Side-chain requirements for a minibinder of a pyridoxamine 5'-phosphate oxidase domain protein

A binder at this site on the pyridoxamine 5'-phosphate oxidase putative domain-containing protein faced a mixed surface of strands and loops, where aromatic and aliphatic groups lay among acidic and basic ones. The chemical problem was to cover nonpolar surface while leaving polar groups with either a partner or access to water.

Target sequence: MPQMIIPDELKKIFEKVDSVVFETAGKEGNQNAVQVFWKKVLNDKTVLLIGDFTKLNEKDLIEDRDVRISYWDPEEEKGYQIKGIGRYHTDGSIYEVGRRIMISKSKKPDSAPEGVIEVIVTGIYIMRPGPCYYRR

Starting 67-residue minibinder: DLKNMTTKEKMKLFLKEEKEIKAKNGKITRKERAKLFIKIFLGVDADDPTDEEIDVALSIYRTLLLQ

Modelled complex:
Amino acid sequence: MPQMIIPDELKKIFEKVDSVVFETAGKEGNQNAVQVFWKKVLNDKTVLLIGDFTKLNEKDLIEDRDVRISYWDPEEEKGYQIKGIGRYHTDGSIYEVGRRIMISKSKKPDSAPEGVIEVIVTGIYIMRPGPCYYRR
Amino acid sequence: DLKNMTTKEKMKLFLKEEKEIKAKNGKITRKERAKLFIKIFLGVDADDPTDEEIDVALSIYRTLLLQ
């Protein structure tokens, strides 16, 4: 599945907003939307979501699942969506990267998240006037 | 005037108008909800949004509801 370079605008706003909403892609009514406060752009193709995802269906946390992350910039009044492939980590190197990010942002050295969702970006959208959506 | 409204005010207006559509028509379809959201939040009339435009609009709507 082709990966994408995350545009600078999406990266900047992703880091700026207080929270994003994580959803597994699928039919309406089969999704659980989770608000995520700890997040980071890991690199040009990957973002991390850090927190407690135990409320999600175990099936929704299966490796290589189609996912989406949505957020809104109240200053510019634009909506953003990142589509990607999610990989769930409860240990290992990606988990530890996420844990260190949480500790750095929270200033609580004993913090440990339940898990980390690695999202490899495959699509992006910006909701704005004119052509409402942009996909690469 | 939509351009002078905050995001919270726009959401309040959206929910009010959504309720009025439901009262008048008995329900609101996904397409109608997406068109209403685009009208209020983007200030444009989207007469025939694609399925993808509908899906993204409704995802952003859910995002605003959770915040």

All structures and binding effects described here were computed rather than measured. Initially, binder helix 3 lay across the target's strands, helix 2 reached target E28, W72 and M127 to P129, and helix 1 touched target W72 and E77. Each step mutated the best design so far, termed the baseline.

(1) In the I38L+L42F+L64I variant, predicted binding was far stronger than in the starting design. On binder helix 2, I38 had only grazed target Y133, whereas L38 rested against target M127 and Y133. F42 kept the leucine's contacts with target M127, R128 and P129, adding W72 and a backbone hydrogen bond to G130. On helix 3, I64 still touched target W72. Fuller nonpolar coverage probably helped, although no mutation was isolated. All three were carried forward.

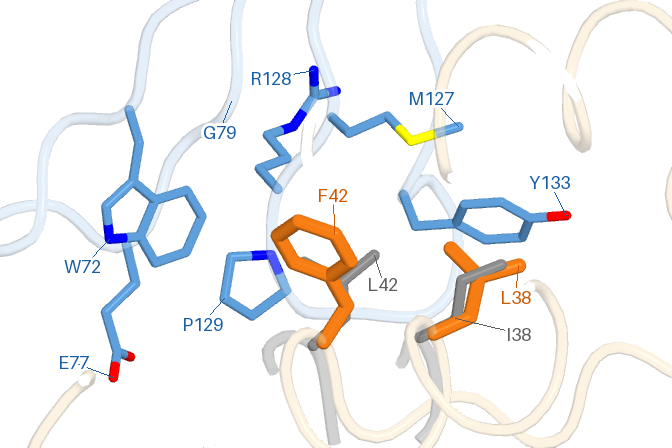
L42F and I38L near target W72, M127 and Y133, with old side chains gray, new ones orange and target residues blue. These views use one predicted model apiece and draw its polar contacts as dashes; a bond that most other predictions lack is treated as absent in the text.

(2) Once L38V+F42G+R62K was made, the binder was predicted to grip far more loosely than the baseline. V38 lost steady contact, and G42 only brushed target P129 and G130, while K62 on helix 3 preserved a salt bridge to target E23. The pose shifted, and binder V56 and A57 left target M127. Removing nonpolar bulk from helix 2 plausibly undermined the neighbouring packing. The baseline was retained.

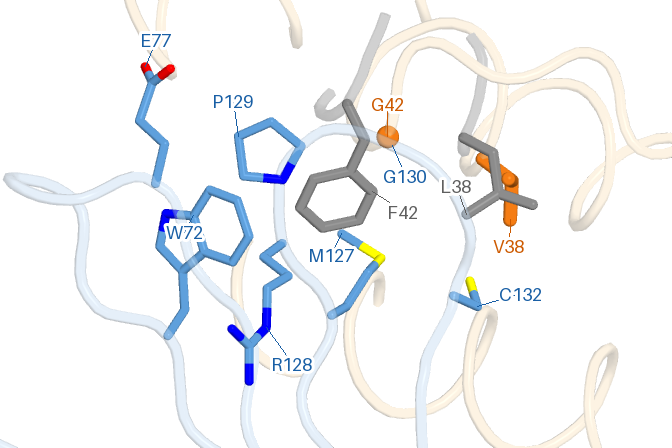
F42G and L38V beside target W72, M127 and P129.

(3) Relative to the baseline, E52W+E53V+I60F gave a far poorer predicted binder and was discarded. On helix 3, W52 kept target Y125 but lost the glutamate's bonds to Y134 and R136, and V53 lost target Y133 and Y134. F60 exchanged target W72 for Y80 and Y125. New polar contacts elsewhere, including binder D55 with target R68, apparently could not compensate.

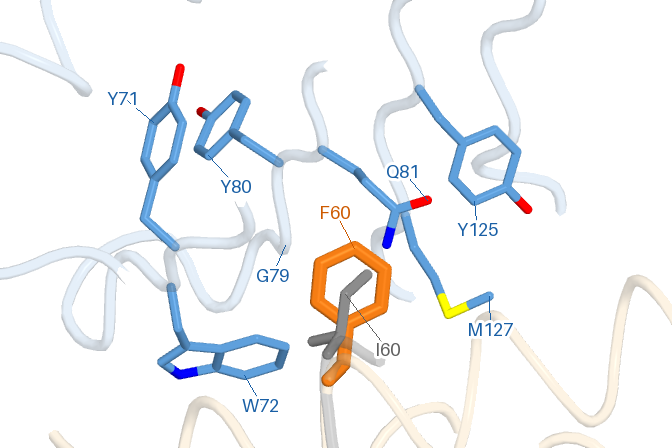
I60F among target W72, G79, Y80, Y125 and M127.

(4) In the R62K+I64V variant, modelled binding was far weaker than in the baseline, which was kept. K62 still paired with target E23, and V64 still touched target W72. Elsewhere, binder V56, A57 and L66 lost target Q81, M127 and V21, respectively. Helix 3 may have settled differently, but the contacts did not readily explain so large a loss.

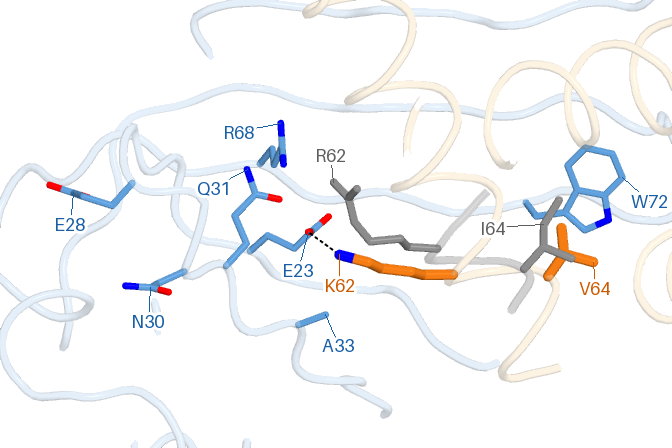
R62K and I64V with target E23, R68 and W72.

(5) With V44W+V56K, the expected grip was far looser than the baseline's, and the pair was dropped. No reliable bound arrangement emerged. Binder loop residue V44 had touched target G130 and Y133, while V56 on helix 3 had nestled among target Q81, Y125, M127 and Y134. Burying a lysine charge there was probably costly, though the bulky tryptophan could also have interfered.

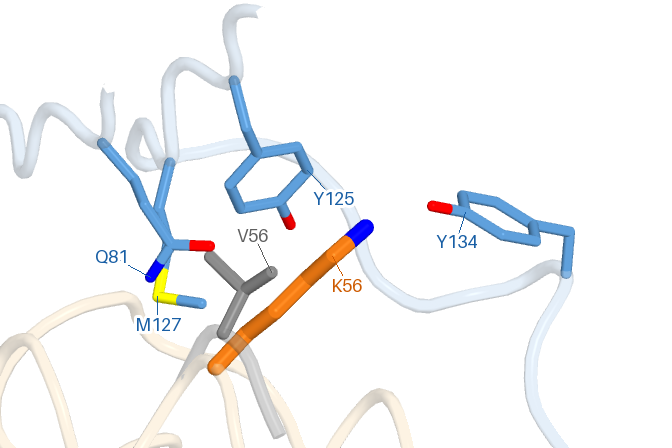
V56K among target Q81, Y125, M127 and Y134.

(6) Compared with the baseline, R62N+I64V+Q67I made a far poorer binder in the prediction and was not kept. N62 lost the salt bridge to target E23, and terminal I67 traded hydrogen bonds with target S19 for contact with W72. V64 still touched target W72, but binder L66 moved from target V21 to Q35, as in step 4. That recurrence cast suspicion on I64V without isolating it.

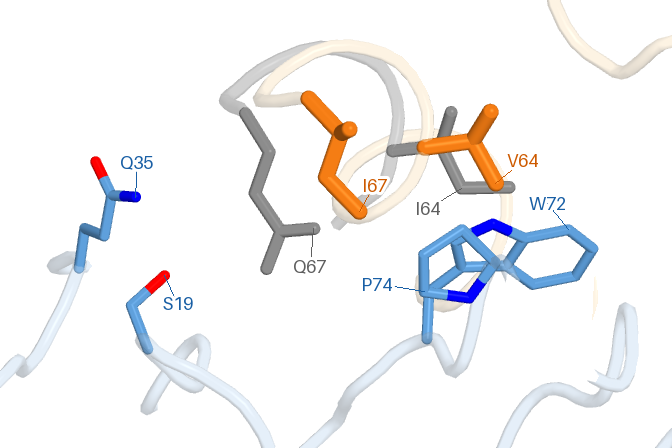
Q67I and I64V near target S19, Q35 and W72.

(7) In the E52F+R62Y variant, computed binding was weaker than in the baseline. F52 lay against target K83, Y125 and Y134, but could not reproduce the glutamate's hydrogen bond to Y134 or salt bridge to R136. Y62 found no steady partner in place of target E23. Aromatic packing seemed an incomplete substitute for the polar contacts, and the baseline stood.

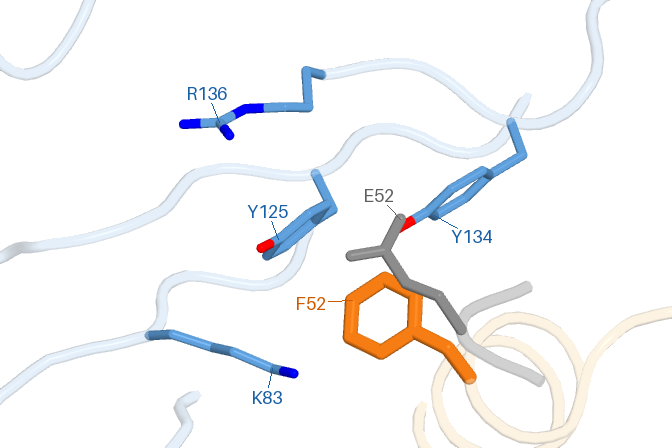
E52F beside target K83, Y125, Y134 and R136.

(8) Once E53T+V56K was introduced, the binder was predicted to hold far more loosely than the baseline, and the pair was rejected. It could not be placed with confidence. Binder E53 had hydrogen-bonded to target Y133, and V56 had covered target Y125 and M127. This second loss involving V56K suggested that its largely nonpolar surroundings disfavoured a long, charged side chain.

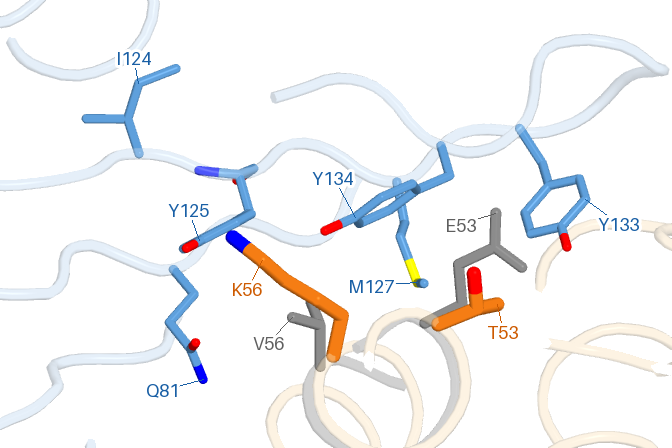
V56K and E53T, laid onto the earlier design's pose, near target Y125, M127, Y133 and Y134.

(9) Relative to the baseline, F42I+E53K gave a roughly equivalent predicted binder. I42 retained target W72, M127 and R128 but lost P129. K53 gave up target Y133 and Y134, and binder S59 lost its hydrogen bond to target Q81. Unless the mutations offset each other, neither the ring at binder position 42 nor the acid at 53 was essential. The baseline was unchanged.

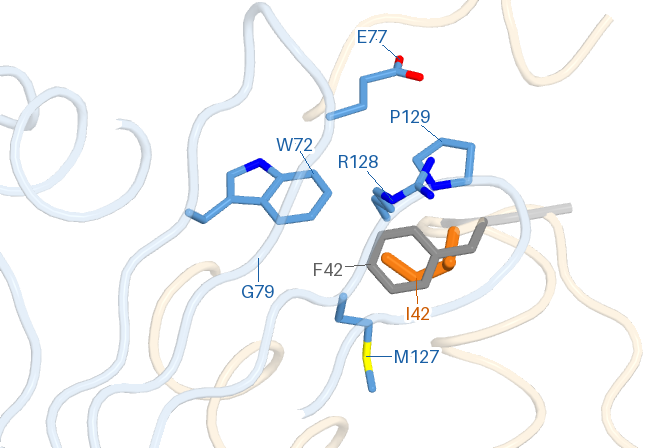
F42I with target W72, M127, R128 and P129.

(10) In the F42L+I60T+R62D variant, predicted binding was far weaker than in the baseline, which remained in place. No dependable pose was obtained. Binder I60 had covered target W72, G79 and M127, a patch probably ill suited to the smaller, polar threonine. D62 put an acid where arginine had paired with target E23, and L42 restored a residue that had not reached target W72 initially. Any of these could have contributed.

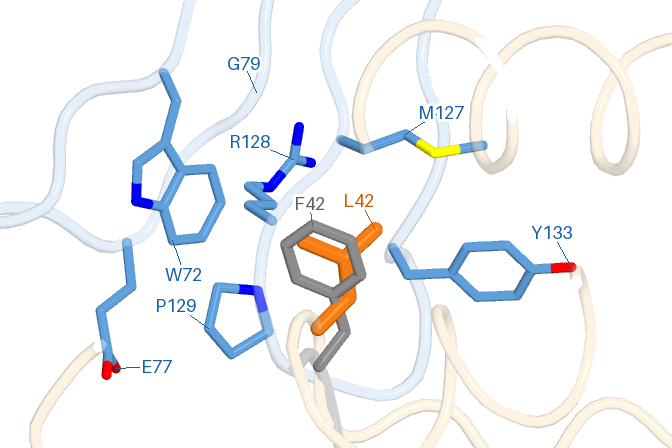
F42L, superimposed on the earlier design's pose, near target W72, M127 and P129.

(11) With R30Q+V44A+R62P, the modelled grip was far looser than the baseline's, and the set was dropped. The binding geometry was uncertain. The mutations removed the arginines that had paired with target E28 and E23 and shortened the side chain beside target Y133. Proline, which lacks a backbone amide hydrogen, may also have distorted binder helix 3.

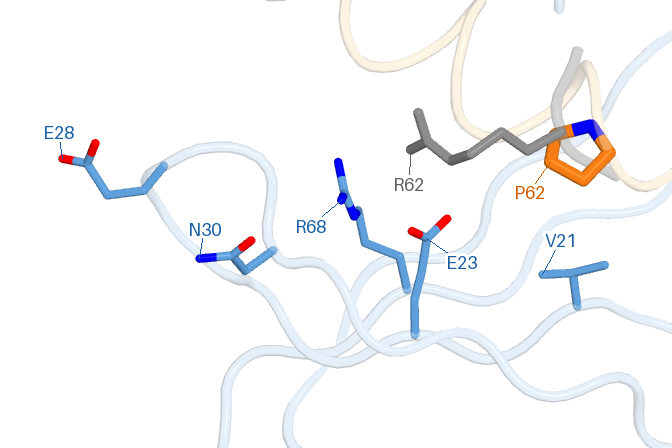
R62P near target V21, E23 and R68.

(12) Relative to the baseline, T63A+L66M made a better predicted binder. Near the end of helix 3, A63 kept the threonine's contacts with target V21, S70 and Y71. L66 had touched target V21, whereas M66 also reached A33 and Q35 and formed a backbone hydrogen bond to Q35. Alanine's helix preference and methionine's flexible reach may both have helped. Both mutations entered the baseline.

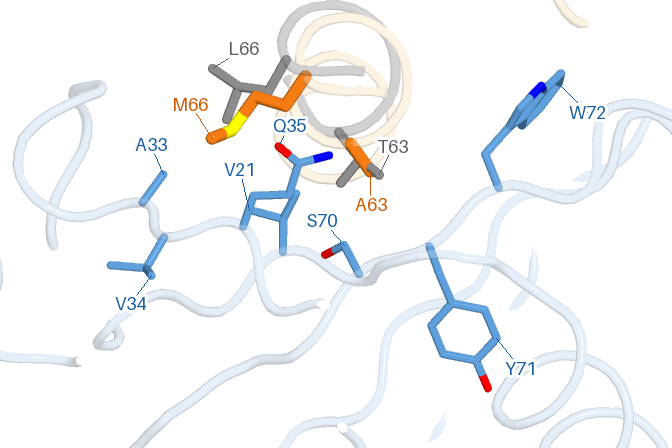
T63A and L66M with target V21, A33, Q35, S70 and Y71.

(13) In the R33I+E53Q+I64R variant, computed binding was far weaker than in the new baseline. Position 33 on binder helix 2 made no steady contact in either form, and Q53 lost target Y133 and Y134. R64 still touched target W72, but binder T7 no longer did. Because step 9 had tolerated losing E53, a charge beside target W72 was a likelier cause. The variant was discarded.

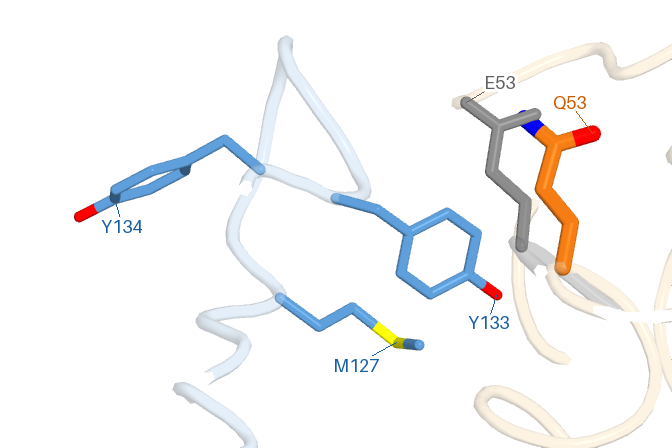
E53Q near target M127, Y133 and Y134.

(14) Once E52Q+I60Y was made, the binder was expected to grip far more loosely than the baseline, which was retained. No trustworthy pose resulted. Q52 removed the charge that had paired with target R136, and Y60 brought a large ring where isoleucine had fitted against target W72, G79 and M127. Crowding was plausible here and in step 3, although both variants also lacked binder E52.

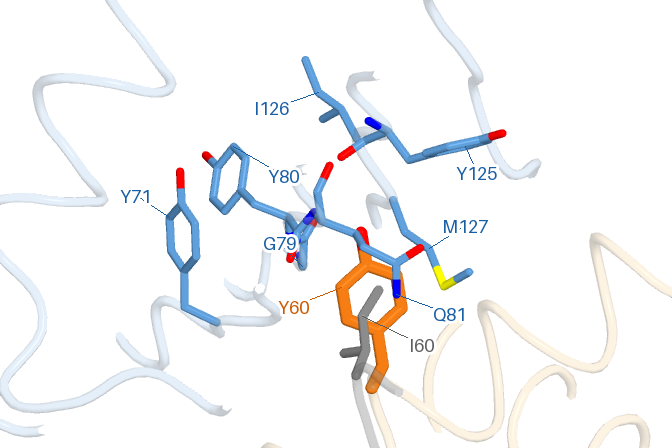
I60Y among target G79, Y80, Y125 and M127.

(15) Against the baseline, S59V+A63E+I64S produced a far poorer predicted binder and was rejected. Its placement on the target was unresolved. On helix 3, V59 lacked the hydroxyl that had bonded to target Q81, E63 introduced charge where alanine had met target V21, S70 and Y71, and S64 offered little nonpolar surface to target W72. Their effects could not be separated.

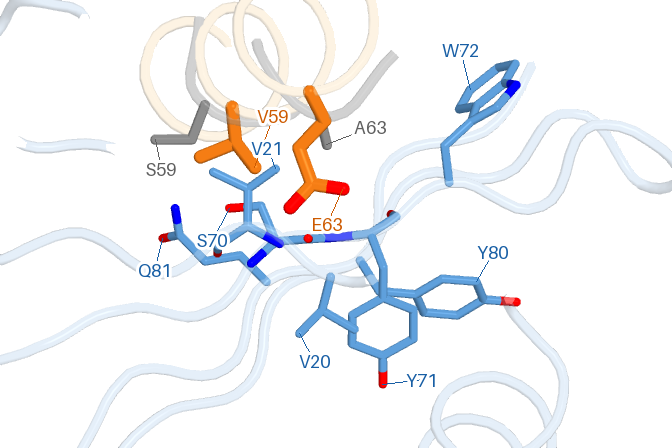
S59V and A63E, overlaid on the earlier design's pose, near target V21, S70, Y71 and Q81.

(16) In the R62N+Q67L variant, predicted binding was about as strong as in the baseline. N62 lost the salt bridge to target E23 but also removed a positive charge near target R68, so the effects may have cancelled. Binder residue 67 only skimmed the target before and after. Binder R30 also lost target E28 without evident net cost. Neither mutation was adopted.

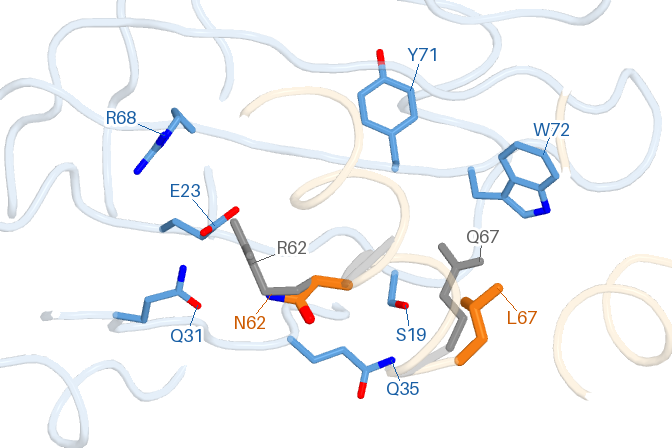
R62N and Q67L with target S19, E23, Q35, R68 and W72.

(17) With V44G+R62H, the computed grip was far looser than the baseline's, and the pair was dropped. G44 lost target Y133 and H62 lost target E23. Binder R30 left target E28, and binder E52 switched its salt bridge from target R136 to K83. Given step 16, lost packing or added loop flexibility at G44 seemed the likelier explanation.

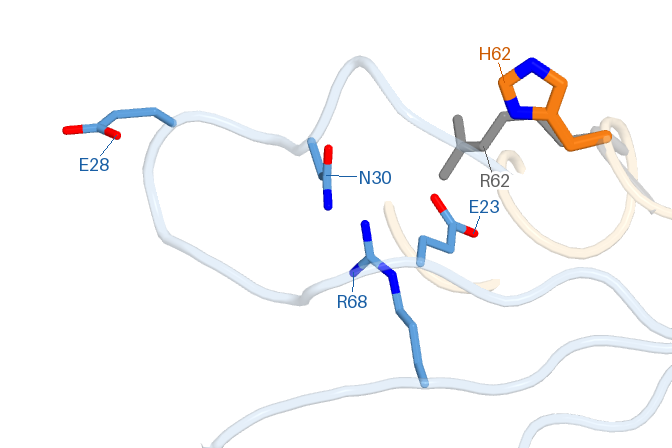
R62H near target E23, E28 and R68.

(18) Relative to the baseline, F42W+V44W gave a far poorer modelled binder and was not kept. W42 preserved the phenylalanine's packing and added a hydrogen bond to the backbone of target E77, while W44 touched target C132 instead of Y133. Binder T7 lost its hydrogen bond to target W72, and binder R30 left target E28. The two large rings may have disturbed the wider fit.

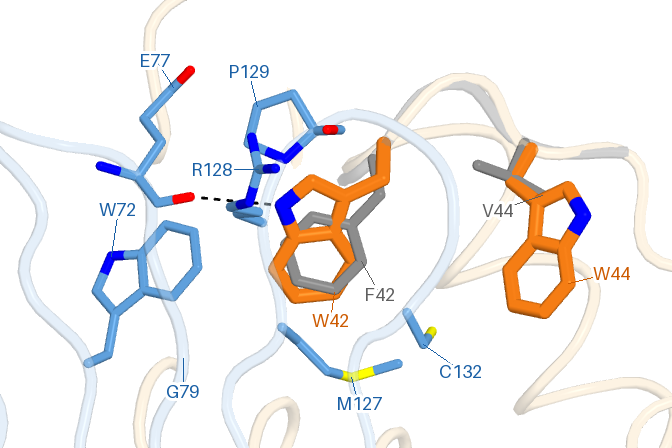
F42W and V44W beside target W72, E77, M127 and C132.

(19) In the V44L+S59L variant, predicted binding was far weaker than in the baseline, which stood. The complex could not be modelled reliably. Both mutations enlarged side chains, one previously against target Y133 and the other hydrogen-bonded to target Q81. Because that hydrogen bond had disappeared without net penalty in step 9, crowding was the more plausible cause.

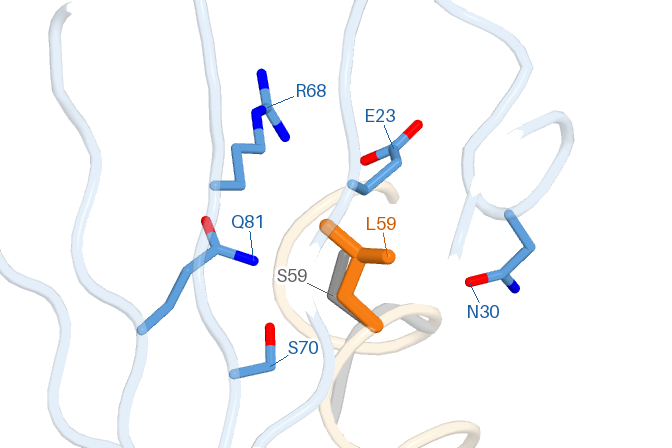
S59L near target R68, S70 and Q81.

The best design overall came from step 12 and carried I38L+L42F+T63A+L64I+L66M. It was predicted to bind far better than the starting design, with a confidently modelled interface.

Final sequence: DLKNMTTKEKMKLFLKEEKEIKAKNGKITRKERAKLFLKIFFGVDADDPTDEEIDVALSIYRAILMQ

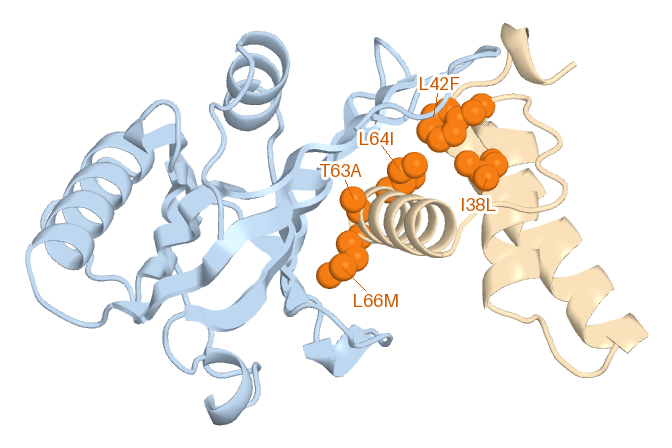
The final complex, with the target pale blue, the binder pale orange and side chains that differ from the start as orange spheres.

Overall, the predictions favoured closely fitted nonpolar coverage of target W72, M127 and the nearby tyrosines. On the binder, this meant leucine at 38, phenylalanine or isoleucine at 42, valine at 44 and 56, and isoleucine at 60 and 64, alongside the unchanged F41. A small residue at binder position 63 together with methionine at 66 suited the patch around target V21. Among polar binder residues, the predictions favoured keeping E52, facing target Y134 and R136, and the small S59, whereas positions 53, 62 and 67 each tolerated a replacement in one combination.

The predictions disfavoured variants with charge at binder positions 56, 63 or 64, aromatic or polar residues at 60, glycine at 42, shorter side chains at 64, larger ones at 59, a change of size at 44, or proline within helix 3. Because mutations were always made in combination, these positional preferences remained inferences.